# Tuning a nanobody against an Aha1-like domain

The target was the Activator of Hsp90 ATPase homologue 1/2-like C-terminal domain-containing protein from Pelagovum pacificum.

Target sequence: MQKGNDDRCREPCRLRIMSDLLTDTVTAERHLAATPARVFAAYSDPTERATWGAPSDGEAYIVEAEDFREGGTEIVRCGPAENPQVTVETFYHAIRQDALIVLTEVIRHDGTLLACNLTTIELSGTPDGTQIKIIAQVTSFVGASMIRNTENGHNGSLDSLAEYLDG

Starting nanobody, numbered sequentially along the chain: QVQLQESGGGLVQPGGSLRLSCIASGRTDGIALMGWFRQVPGKERTFVSGIELSDDSTYYVNSVKGRFTISRDRAKNTVYLQMNSLKPEDTAVYYCAALSEDGSDMYWGQGTQVTVSS

In silico complex, binder last:
């Protein structure tokens, strides 16, 4: 028996979507055994980010431009190493040392717009390290795929960061 | 790599129907979504419809819901777009596309013209 939604019970959903867009909010969290200052440095230093942000097996993560400050911008190119065609253009809206980064991202593949995200990275000190929380409001131009890809990407990013900080 | 070959475009009157086909070949085991984008000259390609290869979940932009149906034949590695009740605003080049599981790769066909003219 296929589960169906009753449109009459979902009036807010009708009001949300008058366009060809999907929106959703995704959250990723992790406890890291490093101080907030150490975790923040891993984000603020482009050499560190290129190290922990790049998978090595046939994938590229190239920081083509980076200006980590409020009002700064960043361009990362990623994808298969022989022809990385995903671009992520970032604008930094708020940065609080060791505590908070608020940014927007525009994601394209070979010029085709896939998603726009508002992303908040929160760092909270704990007795044994840092609780990091990433909250991303995603607008997808390609159905639900970019919602899942964004959630998976942030969780994978936190896995890589945890491994990097342990080494 | 993945190669995509579209067919089925053409000229049709408003209210008519067309069925697009896209055959995928090459290394398709890392593809999560196949689907269709369309492009009007001077504008970016925009999403029309997609199907998840893991469970056949389907997606449609609002402007085509109820008129277009995406489906696939697993044995032939082929995705279809049945386009009914066509309107002049559906006129575009339609591209088959395949999106990798991690979103880092996207593959495009050559495109097939659909023209809806009164």
């Amino acid at each position: 028996m296929q589960k169906g939604n009753d449109d009459r019970c979902r009036e807010p959903c009708r009001l949300r979507i008058m366009s060809d867009l999907l929106t959703d909010t995704v959250t990723a969290e992790r406890h890291l055994a490093a101080t907030p200052a150490r975790v923040f440095a891993a984000y603020s230093d482009p050499t560190e980010r290129a190290t922990w942000g790049a998978p090595s097996d046939g994938e590229a993560y190239i920081v083509e431009a980076e200006d980590f400050r409020e009002g700064g911008t960043e361009i990362v190119r990623c994808g298969p190493a022989e022809n990385p065609q995903v671009t992520v253009e970032t604008f930094y809206h708020a940065i609080r040392q060791d505590a908070l980064i608020v940014l927007t991202e525009v994601i394209r593949h070979d010029g085709t717009l896939l998603a726009c995200n508002l992303t908040t990275i929160e760092l909270s000190g704990t007795p044994d390290g840092t609780q990091i929380k990433i909250i991303a409001q995603v607008t997808s131009f390609v159905g639900a795929s970019m919602i899942r890809n964004t959630e998976n990407g942030h969780n994978g990013s936190l896995d890589s960061l945890a491994e990097y900080l342990d080494g | 790599q993945v190669q995509l070959q579209e067919s089925g475009g053409g000229l049709v009157q408003p209210g008519g129907s067309l069925r697009l086909s896209c055959i995928a070949s090459g290394r398709t085991d890392g593809i999560a979504l196949m689907g269709w984008f369309r492009q009007v000259p001077g504008k970016e390609r925009t999403f029309v419809s997609g199907i998840e290869l893991s469970d056949d979940s389907t997606y449609y932009v609002n402007s085509v819901k109820g008129r277009f149906t995406i489906s696939r034949d697993r044995a032939k590695n082929t995705v279809y777009l049945q386009m009914n009740s066509l309107k002049p605003e559906d006129t575009a080049v339609y591209y088959c596309a395949a999106l990798s599981e991690d979103g880092s790769d996207m593959y495009w066909g050559q495109g097939t013209q659909v023209t809806v003219s009164s």

All structures and binding effects here are model predictions, not experimental results.

## 1. Y59->F, D102->S, S104->T

With Y59->F, D102->S and S104->T, predicted binding was essentially unchanged. In CDR2, phenylalanine kept tyrosine's contact with target A144 and added L22 and G143. In CDR3, T104 hydrogen-bonded to target E59, which serine had only brushed, while position 102 still grazed target N149. The starting nanobody remained the template.

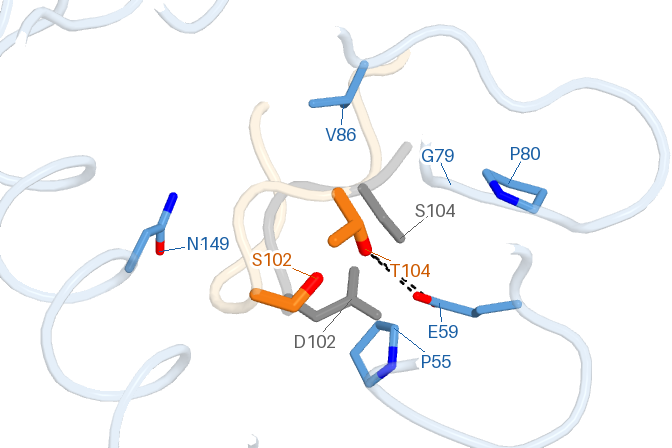
S104->T and D102->S near target E59 and N149, with old side chains gray, new ones orange and target residues blue. Dashes in these pictures mark polar contacts in a single prediction; some don't hold up in repeat predictions, and the text doesn't count them.

## 2. S100->G, D102->N, M106->L

The CDR3 substitutions S100->G, D102->N and M106->L gave a comparable predicted binder and were not kept. G100 gained a backbone hydrogen bond to target N149, and L106 reproduced methionine's backbone bond to target H109 and packing against H109 and L114. Binder L99 picked up target S145, while binder D105 lost target P80.

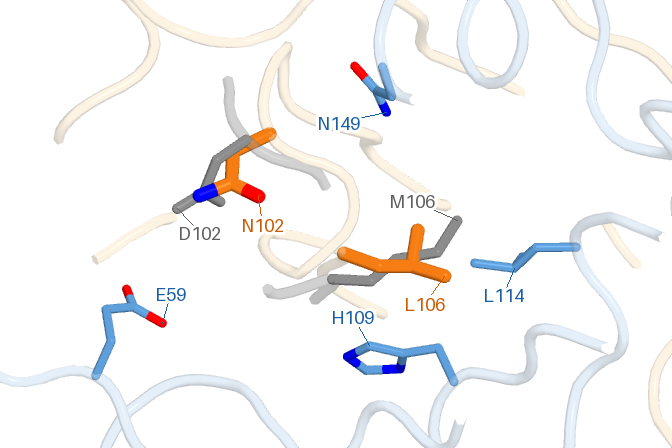
M106->L and D102->N with target H109, L114 and N149.

## 3. L33->Q, D105->E, M106->L

Combining L33->Q, D105->E and M106->L made a much poorer predicted binder. No reliable complex emerged, so the new contacts could not be read. Glutamine put a polar group in CDR1 where leucine had skimmed target S145, but its effect could not be separated from the others.

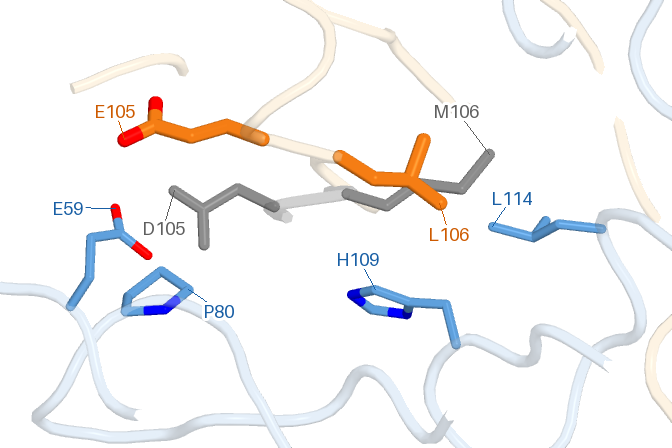
M106->L and D105->E with target E59, P80, H109 and L114.

## 4. D105->E

On its own, D105->E made no real difference to predicted binding, and the template stayed. Glutamate, like aspartate, rested against target P80 and held a negative charge near target E59. Binder Y59 gained a hydrogen bond to the target's A144 backbone. This substitution alone therefore did not account for design 3.

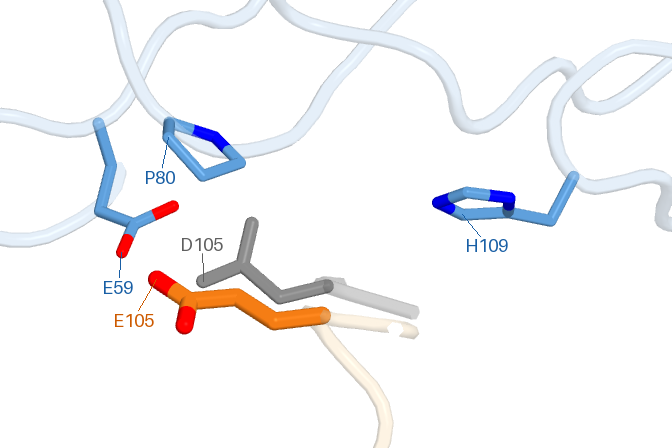
D105->E beside target E59, P80 and H109.

## 5. S104->P

The S104->P design was predicted to bind far more tightly and became the template. Serine had hovered near target E59, G79, P80 and V86, whereas proline packed against V86, I107 and M146. Nearby, binder L99 settled onto target S145 and M146, and binder G103 gained a backbone bond to target N149, although binder D105 lost target P80. Proline's nonpolar ring suited this hydrophobic patch, and its restricted backbone may have helped shape CDR3.

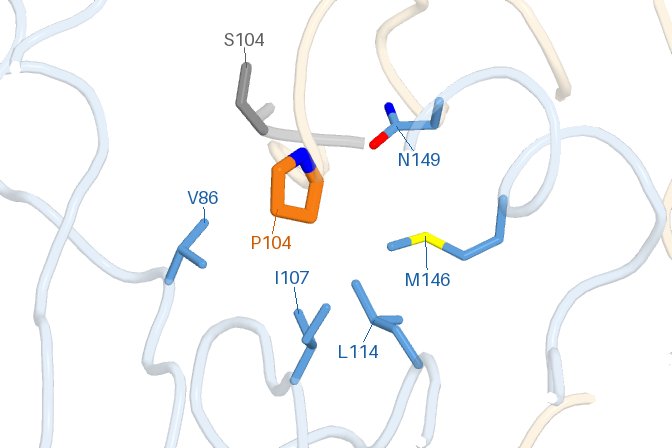
S104->P with target V86, I107 and M146, the old binder laid onto the new pose.

## 6. D102->N, P104->S, M106->L

Together, D102->N, P104->S and M106->L were predicted to weaken binding sharply. Serine traded proline's hydrophobic packing for a hydrogen bond to target E59. N102 made only glancing contacts, and L106 kept methionine's partners. Given design 5, losing proline was the likeliest main cause.

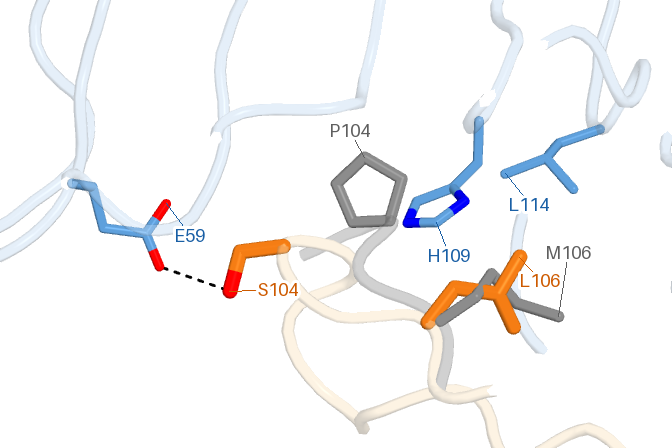
P104->S and M106->L with target E59, H109 and L114, the old binder laid onto the new pose.

## 7. M106->L

M106->L alone gave a poorer predicted binder. Leucine still packed against target H109 and L114 and kept the backbone bond to H109, but the binder's framework R45 lost its hydrogen bond to target T112. Unbranched methionine may have fitted this template better, though the local contacts did not show why, and design 2 had tolerated leucine in another setting.

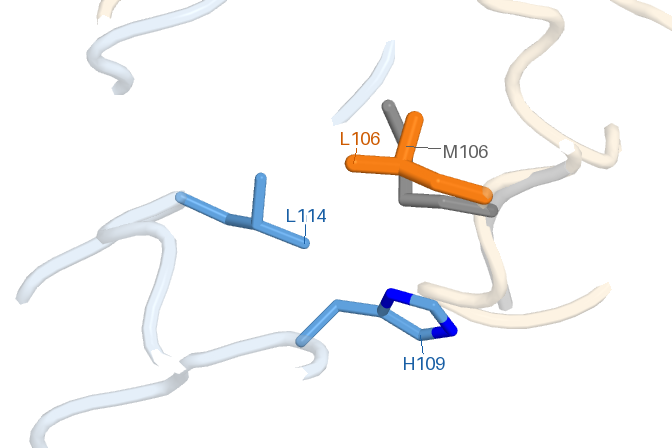
M106->L against target H109 and L114.

## 8. E101->N

After E101->N, predicted binding stayed about level, and the template was retained. The backbone of this CDR3 residue had hydrogen-bonded to target N152, while asparagine only brushed N149 and N152. Neither that bond nor the negative charge appeared essential.

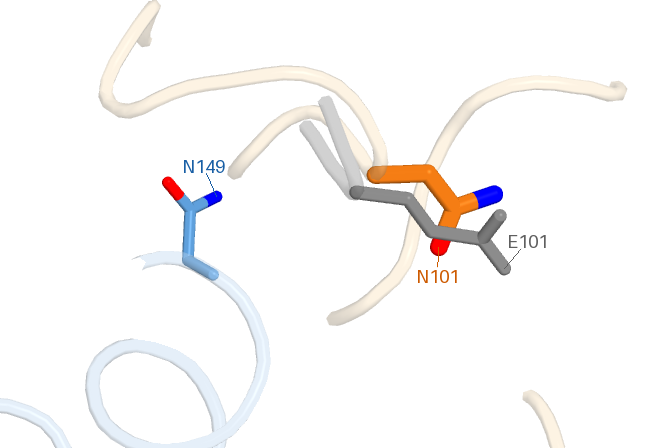
E101->N near target N149.

## 9. L33->I, L99->T, P104->F

The design with L33->I, L99->T and P104->F was predicted to bind much more weakly. I33 kept leucine's contact with target S145, but the smaller, polar T99 let go of S145 and M146. F104 touched target V86 and I107 but missed M146. Binder E52 and S100 also lost hydrogen bonds to target S145 and N149, respectively. A loosened hold on this target helix was a plausible shared cause.

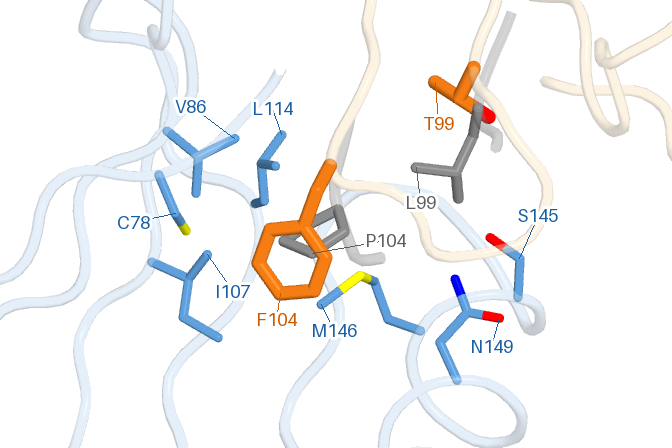
P104->F and L99->T with target V86, I107, S145 and M146.

## 10. L99->D, D102->K, M106->I

Predicted binding fell steeply with L99->D, D102->K and M106->I, and the model found no convincing placement. Aspartate put a charge where leucine had covered target S145 and M146, while isoleucine changed the shape of the side chain that had met target H109 and L114. Either could have hurt, as could the charge reversal at binder position 102.

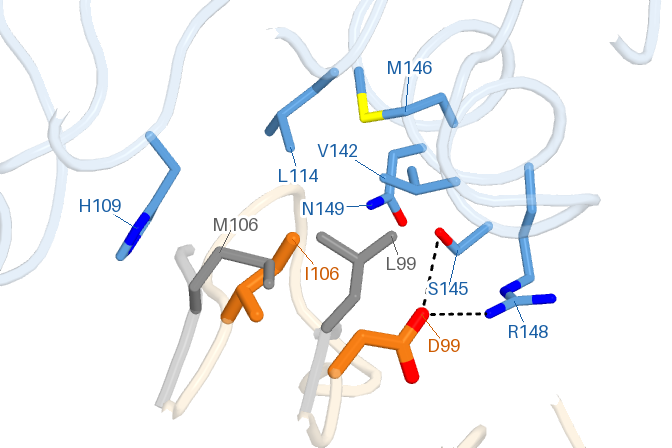
L99->D and M106->I with target H109, L114, S145 and M146.

## 11. Y59->L, D105->L, M106->S

Y59->L, D105->L and M106->S produced a far poorer predicted binder, without a dependable pose. The design removed the tyrosine lying against target G143 and A144, and the methionine covering target H109 and L114. Any benefit from deleting the negative charge near target E59 was apparently outweighed.

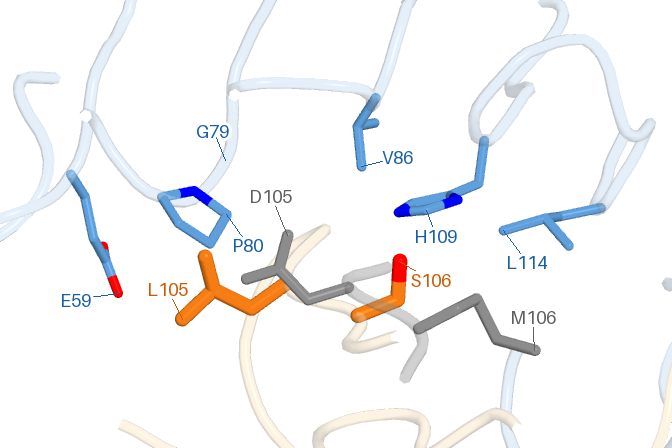
D105->L and M106->S with target E59, H109 and L114.

## 12. E52->P

With E52->P in CDR2, the nanobody was predicted to bind more weakly. Glutamate had formed a salt bridge with target R148 and hydrogen bonds to the A144 and S145 backbone and the S145 side chain. Proline lacked the carboxylate for this job and made no lasting contact. Binder Y59 newly touched target L22, which did not compensate.

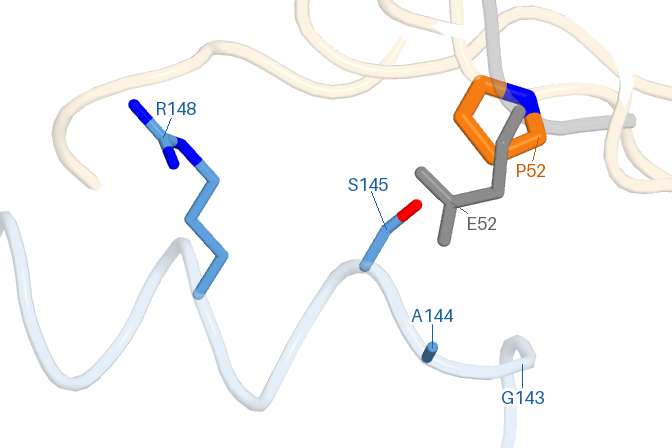
E52->P beside target A144, S145 and R148.

## 13. L99->F

The single substitution L99->F yielded a poorer predicted binder. Phenylalanine kept leucine's contacts with target S145 and M146 and also reached V142. However, binder E52 lost its hydrogen bonds to target S145, and binder S100 its backbone bond to target N149. The same bonds vanished in design 9, suggesting that leucine's size and shape let its neighbours sit well.

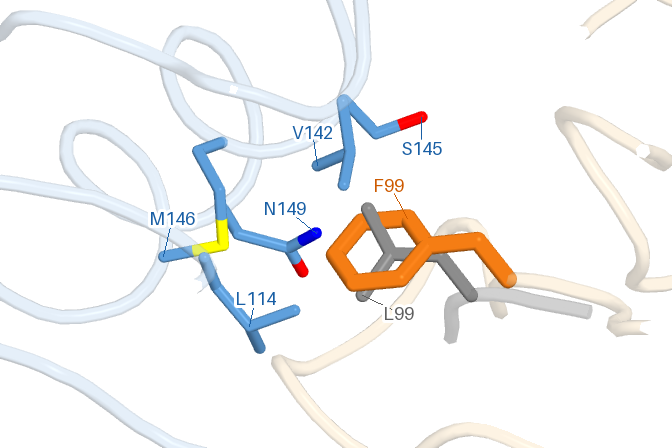
L99->F among target V142, S145, M146 and N149.

## 14. P104->I

P104->I was predicted to weaken binding. Isoleucine packed against target V86 and M146 but missed I107, while binder D105 regained target P80. Hydrophobicity alone seemed insufficient: of the residues tried here, only proline engaged V86, I107 and M146 together.

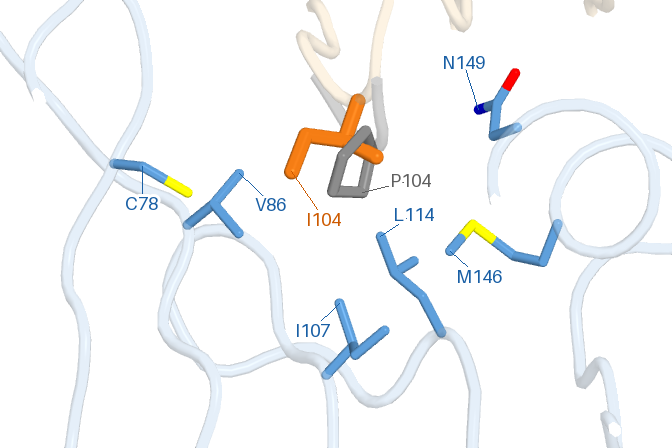
P104->I with target V86, I107 and M146.

## 15. Y59->L, L99->K, S100->N

The design carrying Y59->L, L99->K and S100->N was a much poorer predicted binder, and its position on the target was uncertain. Leucine could not supply tyrosine's hydrogen bond to target A144, and lysine brought charge to the site facing target M146. Binder S100 had bonded to target N149 through its backbone, so that substitution was harder to interpret. None could be singled out.

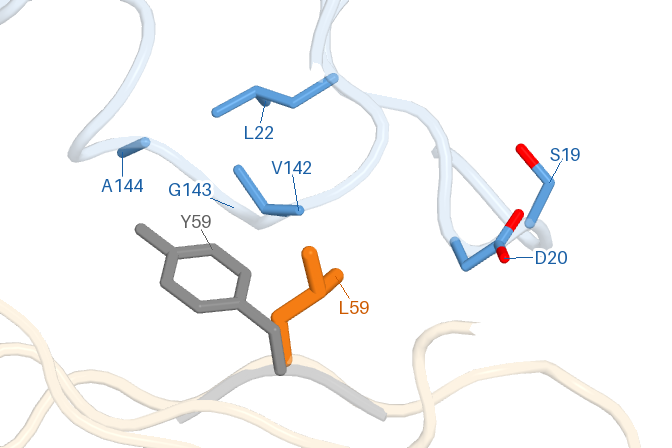
Y59->L near target L22, G143 and A144, the variant laid onto the earlier design's pose.

## 16. Y59->R, E101->K, D102->N

With Y59->R, E101->K and D102->N, the nanobody was predicted to bind more tightly, and all three entered the template. Arginine left tyrosine's partners, target G143 and A144, to hydrogen-bond with the D20 backbone and pack against L22. K101 gave up the backbone bond to target N152 and, like N102, only grazed N149. The new arginine contacts may have helped, as may a more positive charge facing an acidic target, but no design separated these effects.

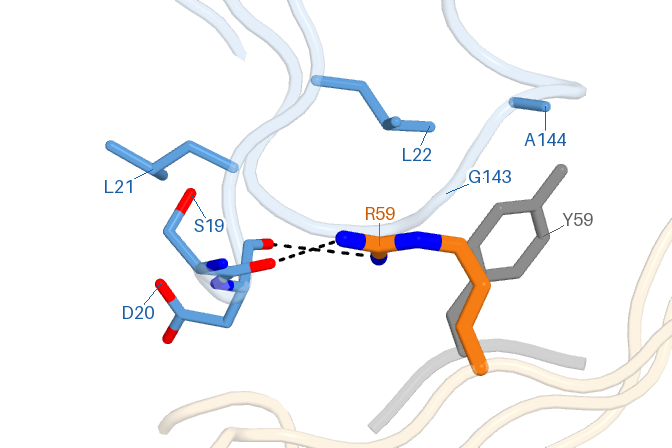
Y59->R with target D20, L22, G143 and A144.

## 17. R59->Y, G103->A, M106->L

R59->Y, G103->A and M106->L were together predicted to make binding far weaker. Tyrosine packed against target L22, G143 and A144 but lacked arginine's bond to D20. A103 and L106 preserved their predecessors' contacts. Binder R45 lost its bond to target T112, and binder V61 slipped off target D20. New bonds from binder K101 and N102 to target N152 did not make up the difference.

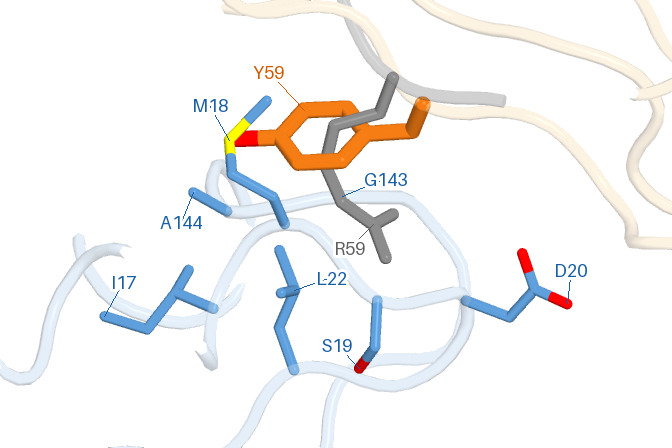
R59->Y near target D20, L22, G143 and A144.

## 18. R59->Y, D105->V, M106->L

The combination of R59->Y, D105->V and M106->L was also a far poorer predicted binder. Tyrosine again gave up the bond to target D20. V105 removed the like charge near target E59 and packed against H109, but L106 lost the backbone bond to H109. In the binder's framework, W108 lost its own bond to H109, and R45 lost both its salt bridge to target D110 and its bond to T112. The damage appeared to extend beyond the substituted positions.

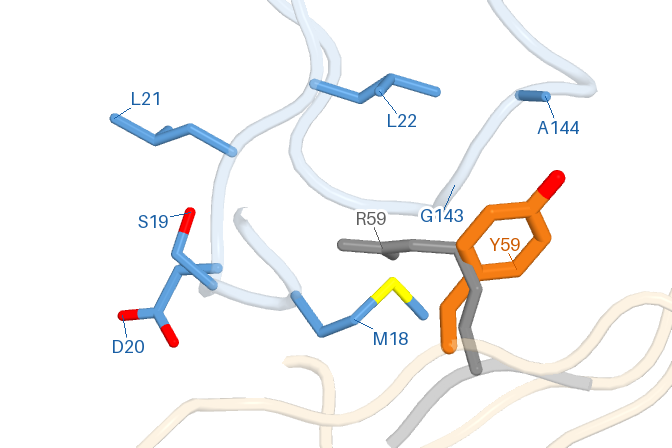
R59->Y with target M18, D20, L22 and A144.

## The final design

Design 16 was the best overall, carrying Y59->R, E101->K, D102->N and S104->P. It was predicted to bind far more tightly than the starting nanobody, with a confidently modelled interface.

Final sequence: QVQLQESGGGLVQPGGSLRLSCIASGRTDGIALMGWFRQVPGKERTFVSGIELSDDSTRYVNSVKGRFTISRDRAKNTVYLQMNSLKPEDTAVYYCAALSKNGPDMYWGQGTQVTVSS

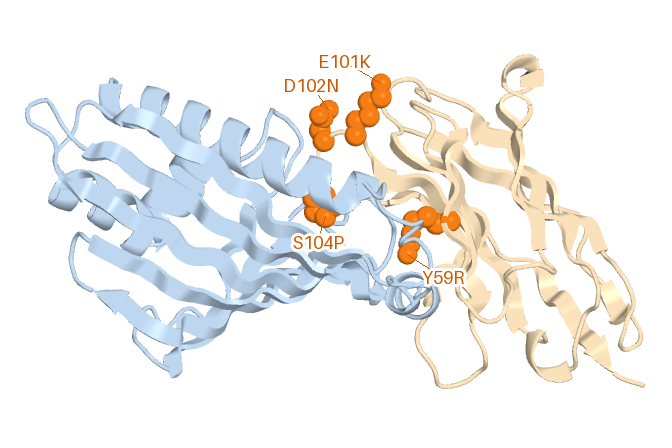
The final complex, with the target pale blue, the binder pale orange and side chains that differ from the start as orange spheres.

## What this target wants

The predictions favored a well-fitted hydrophobic CDR3: proline at 104 against target V86, I107 and M146, leucine at 99 against target S145 and M146, and methionine at 106 against target H109 and L114. The backbones of binder S100 and G103 added hydrogen bonds to target N149.

In CDR2, they favored glutamate at 52, engaging target S145 and R148. Arginine at 59, reaching target D20 and L22, was favored as a package with K101 and N102.

The framework also carried the modelled interface, though it was never varied. Binder F37, F47 and W108 covered target T112 and V142 between them, while binder E44 and R45 paired with target R108 and D110.

The predictions argued against losing the carboxylate at binder position 52 and against seemingly reasonable hydrophobic swaps at 99, 104 and 106. Polar or charged residues at 99 also appeared only in much poorer predicted binders, though always alongside other substitutions.